Q: The target is thioredoxin from Ruminiclostridium sufflavum: MPVRITENNFKQEILQSRIPVLVEFFTDGCVTCKKFSPLLAEIEEEFKGRVRVYKINANINEKLVAEYTILSAPSLLFFSSGKEIERKTGIYAKEQIAETLNKILEESK

The starting binder is a nanobody, numbered sequentially along its chain: QVQLVESGGGLVQAGGSLRLSCAASRRTFSDYHVAWFRQAPGKEREFVAKIFKSEDIVTYGDSVKGRFTISRDKGKNTVYLQMDSLKPEDTAVYYCAAAKGFGFFSEDEEESYWGQGTQVTVSS

Modelled complex:
């Protein structure tokens, strides 16, 4: 199950990560986010050691929500070398997310 | 129930300025995130600006950054959109929306409230 990150450790865990990071912005009332949660856990296990997977609660991390202009949940942000390099909003299949992660891993060699 | 009324729209020449107002009945806006959206004919509704429940936090759509400013009048239950350096592509109906939760669209959140819109027309 992906660990939750806040404003307090965002820089350390995401921006200073030496491997790519996948971040889900979610909300407490998001039914789609709850349905997506098992899929995200499968991705975390598949990419263990190669990609870090985190979740951020948009209800209580307003500065991050504003900085990254998060307008909907779920929103998936892909980080590499401390920068957001891709974003997916709405519903995606596990295979689409994995394809994106594999492309990022290939390009980071 | 909250009712929202936009005002301040009109016709203005390119390079000019307008100030839109969004007023709410019965409640303080301090309990609400407030946002402006706009829609031009034949286009999807576009995010313009949001002011969070915390008045120190704002965010803007890319197309209006540096030109538009959202602000809140704590004493009057009013949110403003100051629009400077207006361009013909800013022509649209501008909508004010308020929500207690994260989202302004009702799928996963409590009710959001919307105004009826105010027309802004920027002539070249």
């Amino acid at each position: 199950m992906p660990v939750r990150i806040t404003e307090n450790n965002f820089k350390q865990e995401i921006l200073q990560s030496r491997i790519p990071v996948l971040v889900e912005f979610f909300t407490d009332g998001c039914v789609t986010c709850k349905k997506f949660s098992p899929l995200l856990a499968e991705i975390e296990e598949e990419f263990k050691g190669r990609v870090r997977v985190y979740k951020i609660n948009a209800n209580i991390n307003e500065k991050l929500v504003a900085e990254y202009t998060i307008l909907s949940a779920p929103s998936l942000l892909f980080f590499s070398s401390g920068k957001e390099i891709e974003r997916k909003t709405g519903i995606y299949a596990k295979e689409q997310i994995a394809e994106t992660l594999n492309k990022i891993l290939e390009e980071s060699k | 129930q909250v009712q929202l009324v936009e005002s301040g729209g009109g016709l203005v020449q390119a390079g000019g300025s307008l100030r839109l107002s969004c007023a709410a009945s019965r409640r303080t806006f301090s309990d609400y995130h407030v946002a402006w959206f706009r829609q031009a004919p034949g286009k999807e509704r576009e995010f313009v600006a949001k002011i969070f429940k915390s008045e120190d936090i704002v965010t803007y759509g890319d197309s209006v950054k540096g030109r538009f400013t959202i602000s809140r009048d704590k004493g009057k239950n009013t949110v403003y959109l100051q629009m400077d350096s207006l361009k013909p592509e800013d022509t649209a109906v501008y909508y004010c929306a308020a929500a207690k939760g994260f989202g302004f669209f009702s799928e996963d959140e409590e009710e959001s409230y919307w105004g009826q819109g105010t027309q802004v027309t920027v002539s070249s």

A: All structures and binding outcomes here are computed predictions, with no measured affinities behind them.

Q: What does I57→L + G103→S do to the nanobody?

A: I57, in CDR2, rests against the target's E62 and K63, while G103, in CDR3, has no lasting contact. The pair is predicted to strengthen binding, and this mutant becomes the parent. L57 keeps both helix contacts and adds target A66; S103 stays free. Leucine branches farther from the backbone and may fit the helix better, though serine could help by restraining its loop.

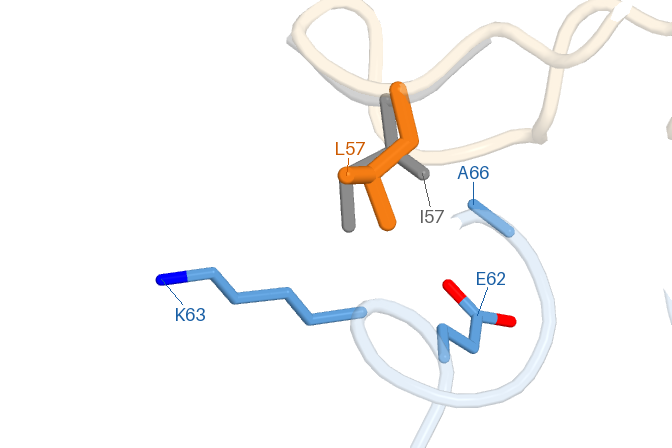
I57→L beside target E62, K63 and A66, with the old side chain gray, the new one orange and target residues blue. Each close-up shows one of several predicted models, with close polar atoms joined by dashes; the text counts only contacts that most of the models share.

Q: What about H33→Y + L57→I?

A: H33, in CDR1, grazes target E62, and L57 meets E62, K63 and A66. Predicted affinity falls sharply, and no reliable bound arrangement emerges. The starting design docks with isoleucine at 57, so the bulkier tyrosine is the likelier obstacle.

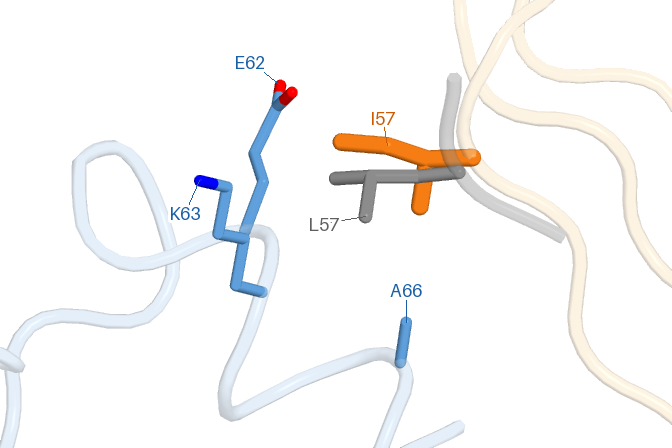
L57→I with target E62, K63 and A66.

Q: And F52→V + T59→D, both in CDR2?

A: F52 lies against the target helix at E62, V65 and A66. T59 touches target A66 and hydrogen-bonds to its backbone and to target T69. These replacements are predicted to weaken binding greatly, leaving the pose uncertain. Valine offers much less surface than a ring, and aspartate cannot donate threonine's hydrogen bond, so either could be responsible.

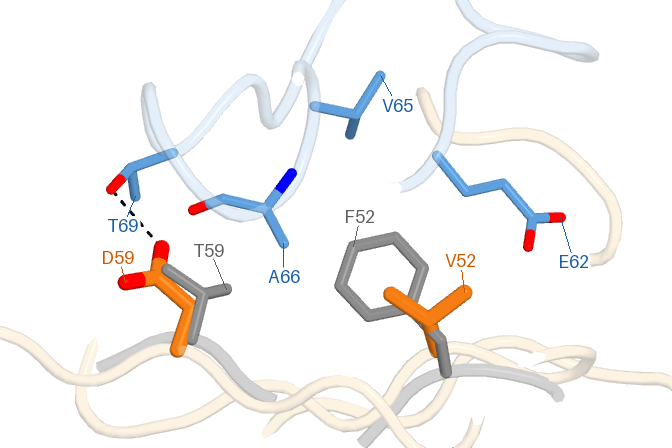
F52→V + T59→D with target E62, V65, A66 and T69.

Q: How does E55→K + F102→L fare?

A: E55, in CDR2, has no regular partner; F102, in CDR3, nestles among target T27, A58, I70, L71, S72 and A73. Predicted affinity rises, making this the parent. L102 touches the same residues and K55 remains unpaired, so contacts do not explain the gain. Leucine may fit more comfortably, or lysine may ease repulsion near target E62.

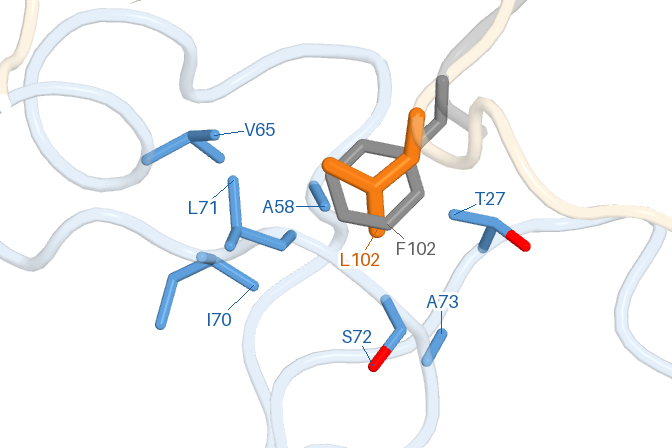
F102→L with target T27, A58, V65, I70, L71, S72 and A73.

Q: What happens with F52→V + K55→Q?

A: F52 covers target E62, V65 and A66, while K55 has no stable contact. A steep drop in affinity is predicted, with no dependable pose. Valine at 52 is common to this mutant and an earlier loss, which points toward the missing ring, although removing lysine's charge could contribute.

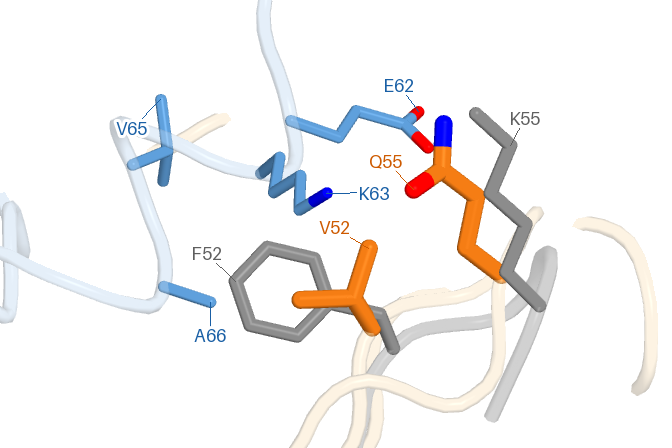
F52→V + K55→Q with target E62, K63, V65 and A66.

Q: Take H33→F + K55→V + E107→S.

A: H33 brushes target E62; neither K55 nor CDR3's E107 steadily engages the target. The mutant is predicted to weaken binding severely and cannot be placed with confidence. Phenylalanine is larger than histidine and lacks its polar nitrogens, which may matter beside a glutamate, but its effect is not isolated.

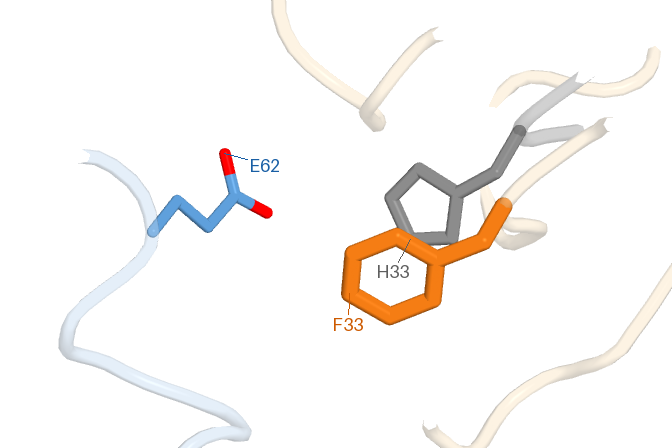
H33→F with target E62.

Q: What comes of H33→Y + S106→D + E107→L?

A: Only H33 reaches the target, lightly, at E62; the two CDR3 residues have no regular contacts. Predicted affinity plunges, and the docking is unresolved. A larger ring at 33 recurs in these losses, so crowding is plausible, though the CDR3 replacements might also disturb their loop.

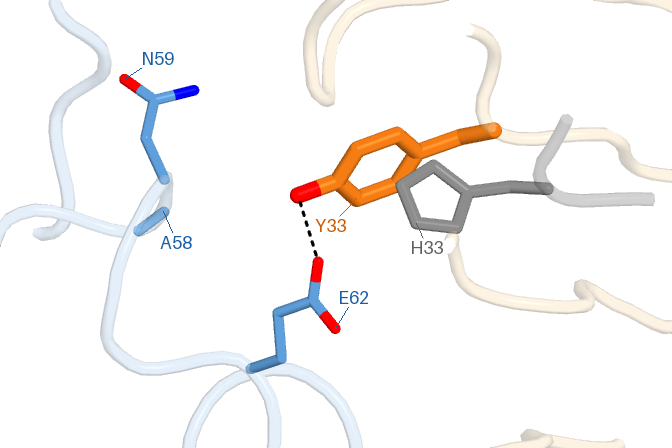
H33→Y with target A58, N59 and E62.

Q: And H33→N + L57→K + T59→Q?

A: H33 skims target E62, L57 leans on E62 and K63, and T59 touches and hydrogen-bonds to target A66 and T69. Together the replacements are predicted to weaken binding drastically, with no trustworthy pose. Lysine could repel target K63, and glutamine may be too long for threonine's bonds. Asparagine is small, so bulk at 33 cannot explain this loss.

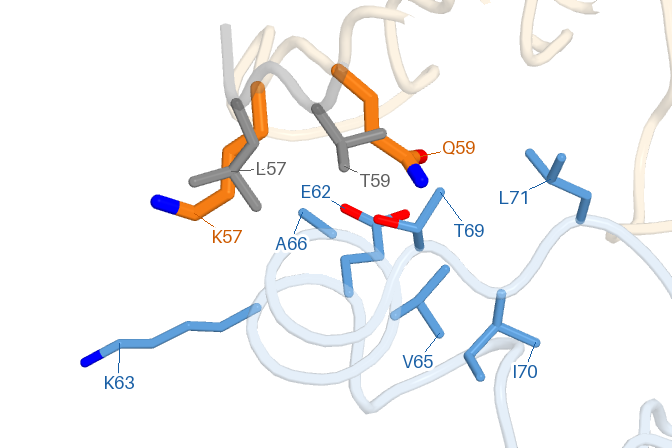
T59→Q + L57→K with target E62, K63, V65, A66, T69, I70 and L71.

Q: What does S54→P + V58→T do in CDR2?

A: S54 hydrogen-bonds to target E62, and V58 just reaches target A66. Predicted affinity falls a long way. P54 only grazes E62, while T58 keeps the faint A66 contact. Elsewhere, the binder's F52 loses target E62 and its L102 loses target A58. Proline cannot donate a hydrogen bond and restricts the backbone, so it may shift the loop and the binder's seating.

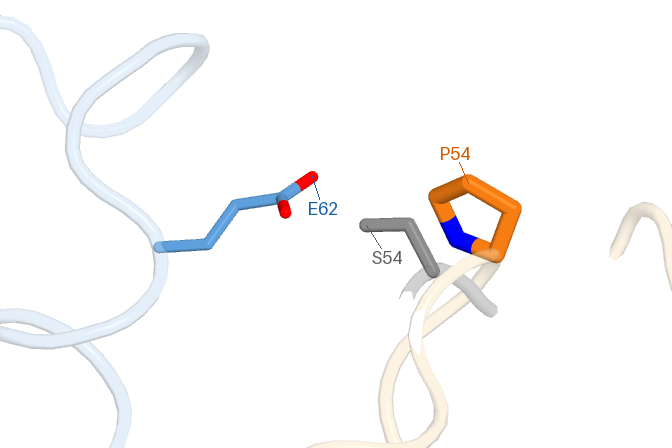
S54→P with target E62.

Q: How about T59→V + L102→F?

A: T59 hydrogen-bonds to the target's A66 backbone and T69; L102 sits among target T27, A58 and I70 through A73. A large fall in affinity is predicted. V59 still touches A66 and T69 but forms neither hydrogen bond, and F102 loses A73. Valine has threonine's shape without its hydroxyl, and earlier parents accommodate F102, so the lost bonds are the likelier cause.

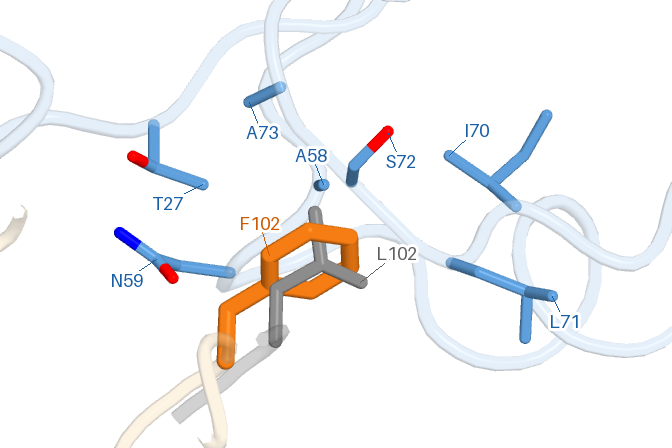
L102→F with target T27, A58, N59, I70, L71, S72 and A73.

Q: What of G101→L + D108→E, in CDR3?

A: Neither original residue holds a contact with the target. This pair is predicted to weaken binding markedly. L101 now brushes target N59, and E108 brushes target G29 and V31. Those faint contacts do not explain the loss; the loop may need glycine's flexibility next to the binder's L102.

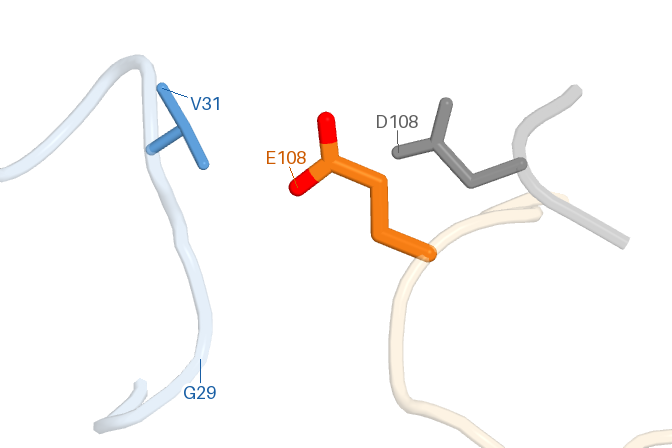
D108→E with target G29 and V31.

Q: And F52→L + S54→K?

A: F52 rests on target E62, V65 and A66, and S54 hydrogen-bonds to E62. Predicted affinity drops heavily, and no convincing complex forms. Leucine keeps the hydrophobic character but not the flat face, which may be what this helix favors. The simultaneous loss of serine clouds that inference.

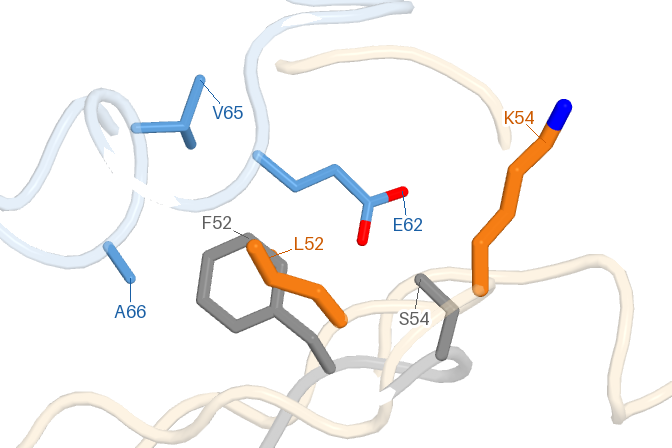
F52→L + S54→K with target E62, V65 and A66.

Q: What is the result of F52→Y + L57→V?

A: Both residues lie along the target helix, F52 at E62, V65 and A66, and L57 at E62 and K63. The mutant is predicted to weaken binding greatly, and its placement is unreliable. Keeping a ring is not enough in this combination. Tyrosine's hydroxyl may lack room, or valine may be too short to reach the helix.

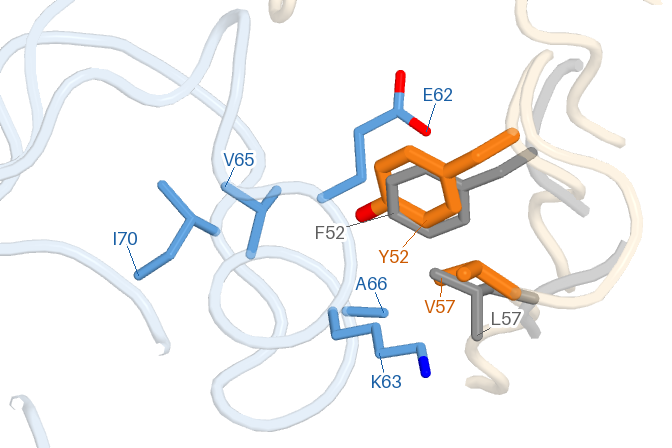
F52→Y + L57→V with target E62, K63, V65, A66 and I70.

Q: Consider F52→D + S54→T.

A: F52 spans target E62, V65 and A66, with S54 bonded to E62. Predicted affinity falls steeply, without a credible pose. Threonine retains a hydroxyl, whereas aspartate removes the ring and puts negative charge near the target's glutamate, making it the stronger suspect.

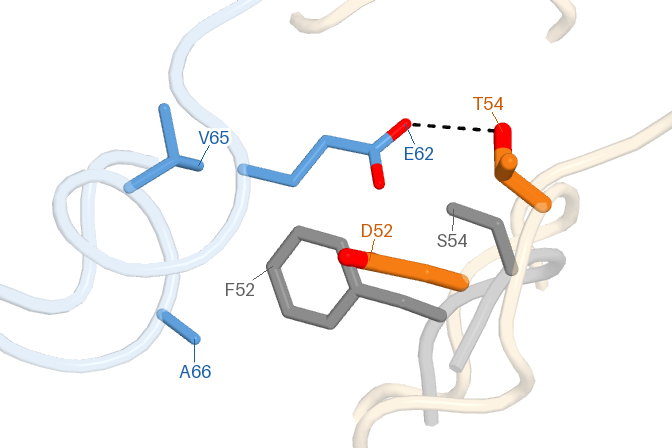
F52→D + S54→T with target E62, V65 and A66.

Q: What follows from L57→I + V58→T + L102→I?

A: L57 meets target E62 and K63, V58 grazes target A66, and L102 contacts target T27, A58 and I70 through A73. These replacements are predicted to weaken binding substantially. I57 only skims E62, K63 and A66, and T58 still grazes A66. I102 loses I70, L71 and A73, although the binder's S103 gains target S72. Branching close to the backbone probably fits these surfaces less well than leucine's shape.

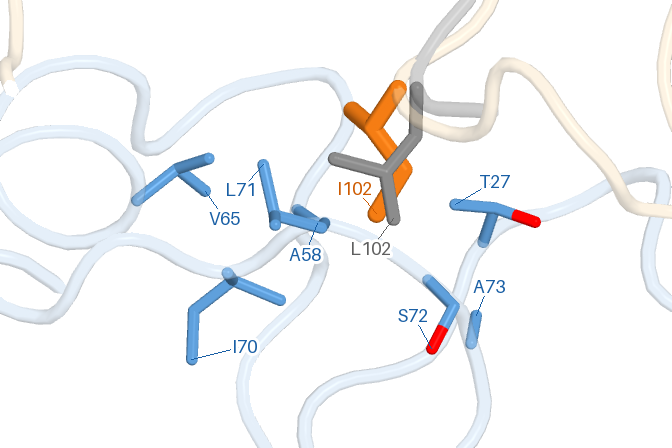
L102→I with target T27, A58, V65, I70, L71, S72 and A73.

Q: And S54→H + T59→L?

A: Both originals make hydrogen bonds, S54 to target E62 and T59 to target A66 and T69. Predicted affinity is far lower. H54 merely brushes E62, L59 keeps only an unbonded contact with T69, and the binder's framework residue F47 loses T69. As with valine, position 59 probably misses its hydroxyl, though the bond at 54 disappears too.

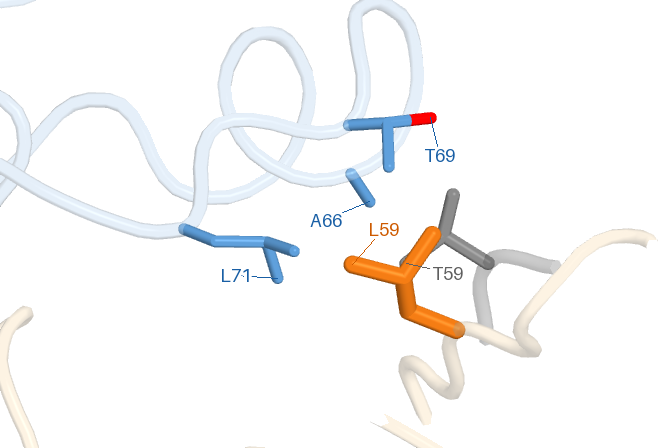
T59→L with target A66, T69 and L71.

Q: How does S54→R + S103→L + E111→Y fare?

A: S54 hydrogen-bonds to target E62. In CDR3, S103 lightly touches target L71, and E111 has no regular partner. A major fall in affinity is predicted, with the pose left in doubt. Arginine gives up serine's bond, and leucine adds bulk beside the binder's L102, but no contacts are available to single out a cause.

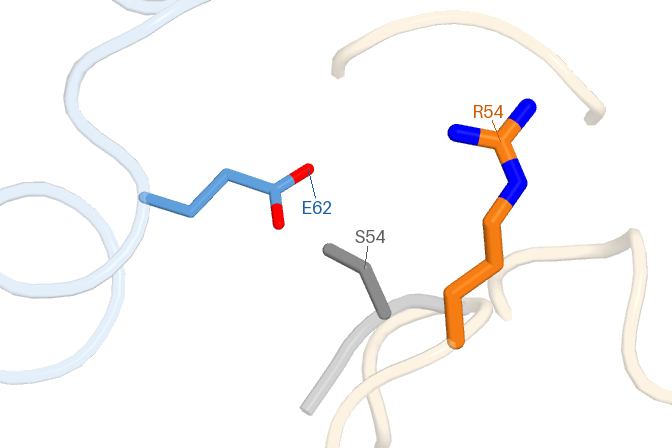
S54→R with target E62, the mutant laid onto the parent's pose.

Q: What about F29→L + S54→R + S106→D?

A: S54 bonds to target E62, while F29, in CDR1, and S106 make no lasting contact. This combination is predicted to strengthen binding and becomes the parent. None of the new side chains steadily touches the target, but the binder's K55 now forms a salt bridge with E62. That pairing may outweigh the lost hydrogen bond, though no single replacement can be credited. R54 and D106 are evidently tolerable here, shifting suspicion for their earlier losses onto the accompanying replacements.

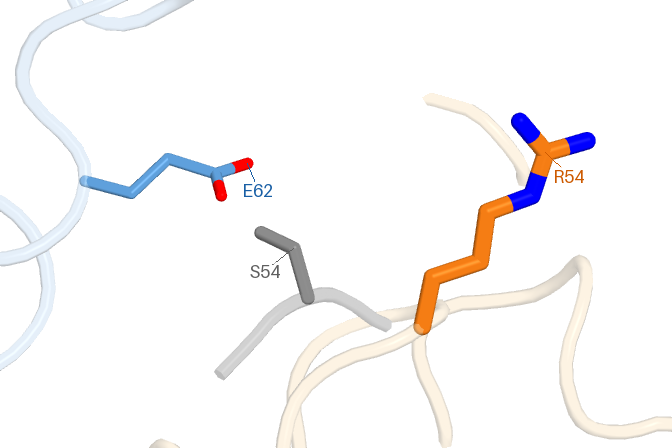
S54→R with target E62.

Q: And V58→P + T59→V + S103→V?

A: V58 grazes target A66, T59 hydrogen-bonds to target A66 and T69, and S103 brushes target L71. Predicted affinity falls sharply, and no pose is well supported. Valine again removes the hydroxyl at 59, proline may distort the strand next to it, and valine at 103 may crowd CDR3.

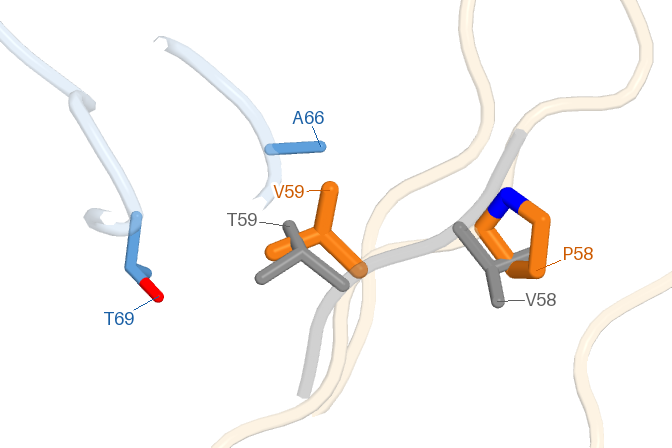
T59→V + V58→P with target A66 and T69.

Q: Which design is best overall?

A: It carries F29→L + S54→R + E55→K + I57→L + F102→L + G103→S + S106→D. Its predicted affinity is far above the starting design's, and its interface is modelled with confidence.

Its sequence is: QVQLVESGGGLVQAGGSLRLSCAASRRTLSDYHVAWFRQAPGKEREFVAKIFKRKDLVTYGDSVKGRFTISRDKGKNTVYLQMDSLKPEDTAVYYCAAAKGLSFFDEDEEESYWGQGTQVTVSS

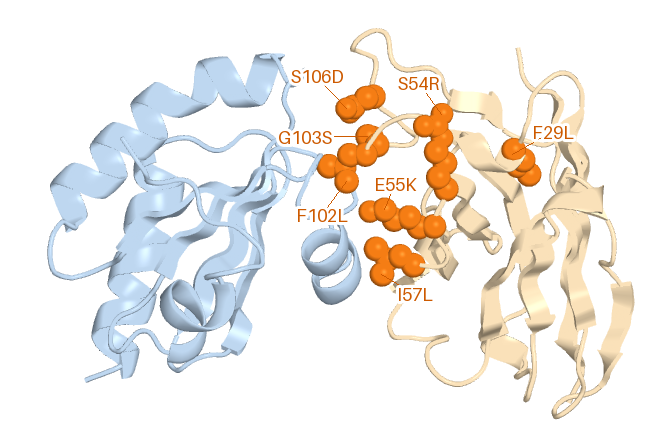
The final complex, with the target pale blue, the binder pale orange and side chains that differ from the start as orange spheres.

Q: What does this target want from a binder?

A: The predictions favor hydrophobic cover of a helix and its neighboring loops, secured by a few polar bonds. On the helix, the binder's F52 lays a ring against target E62, V65 and A66, with L57 alongside at E62 and A66. Position 55 suits a positive side chain that can pair with target E62. Position 59 favors threonine, small and able to hydrogen-bond to the target's A66 backbone and T69.

On the loops, leucine at binder position 102 fits among target T27, I70, L71, S72 and A73, while the framework's F47 covers target T69 and L71.

The predictions argue against replacing F52 or T59, putting larger rings in place of H33, introducing proline into CDR2, swapping the interface leucines for residues branched near the backbone, or adding bulk at 101 and 103. Every mutant combines replacements, so these preferences are inferences, best supported where a pattern recurs, as at 52 and 59.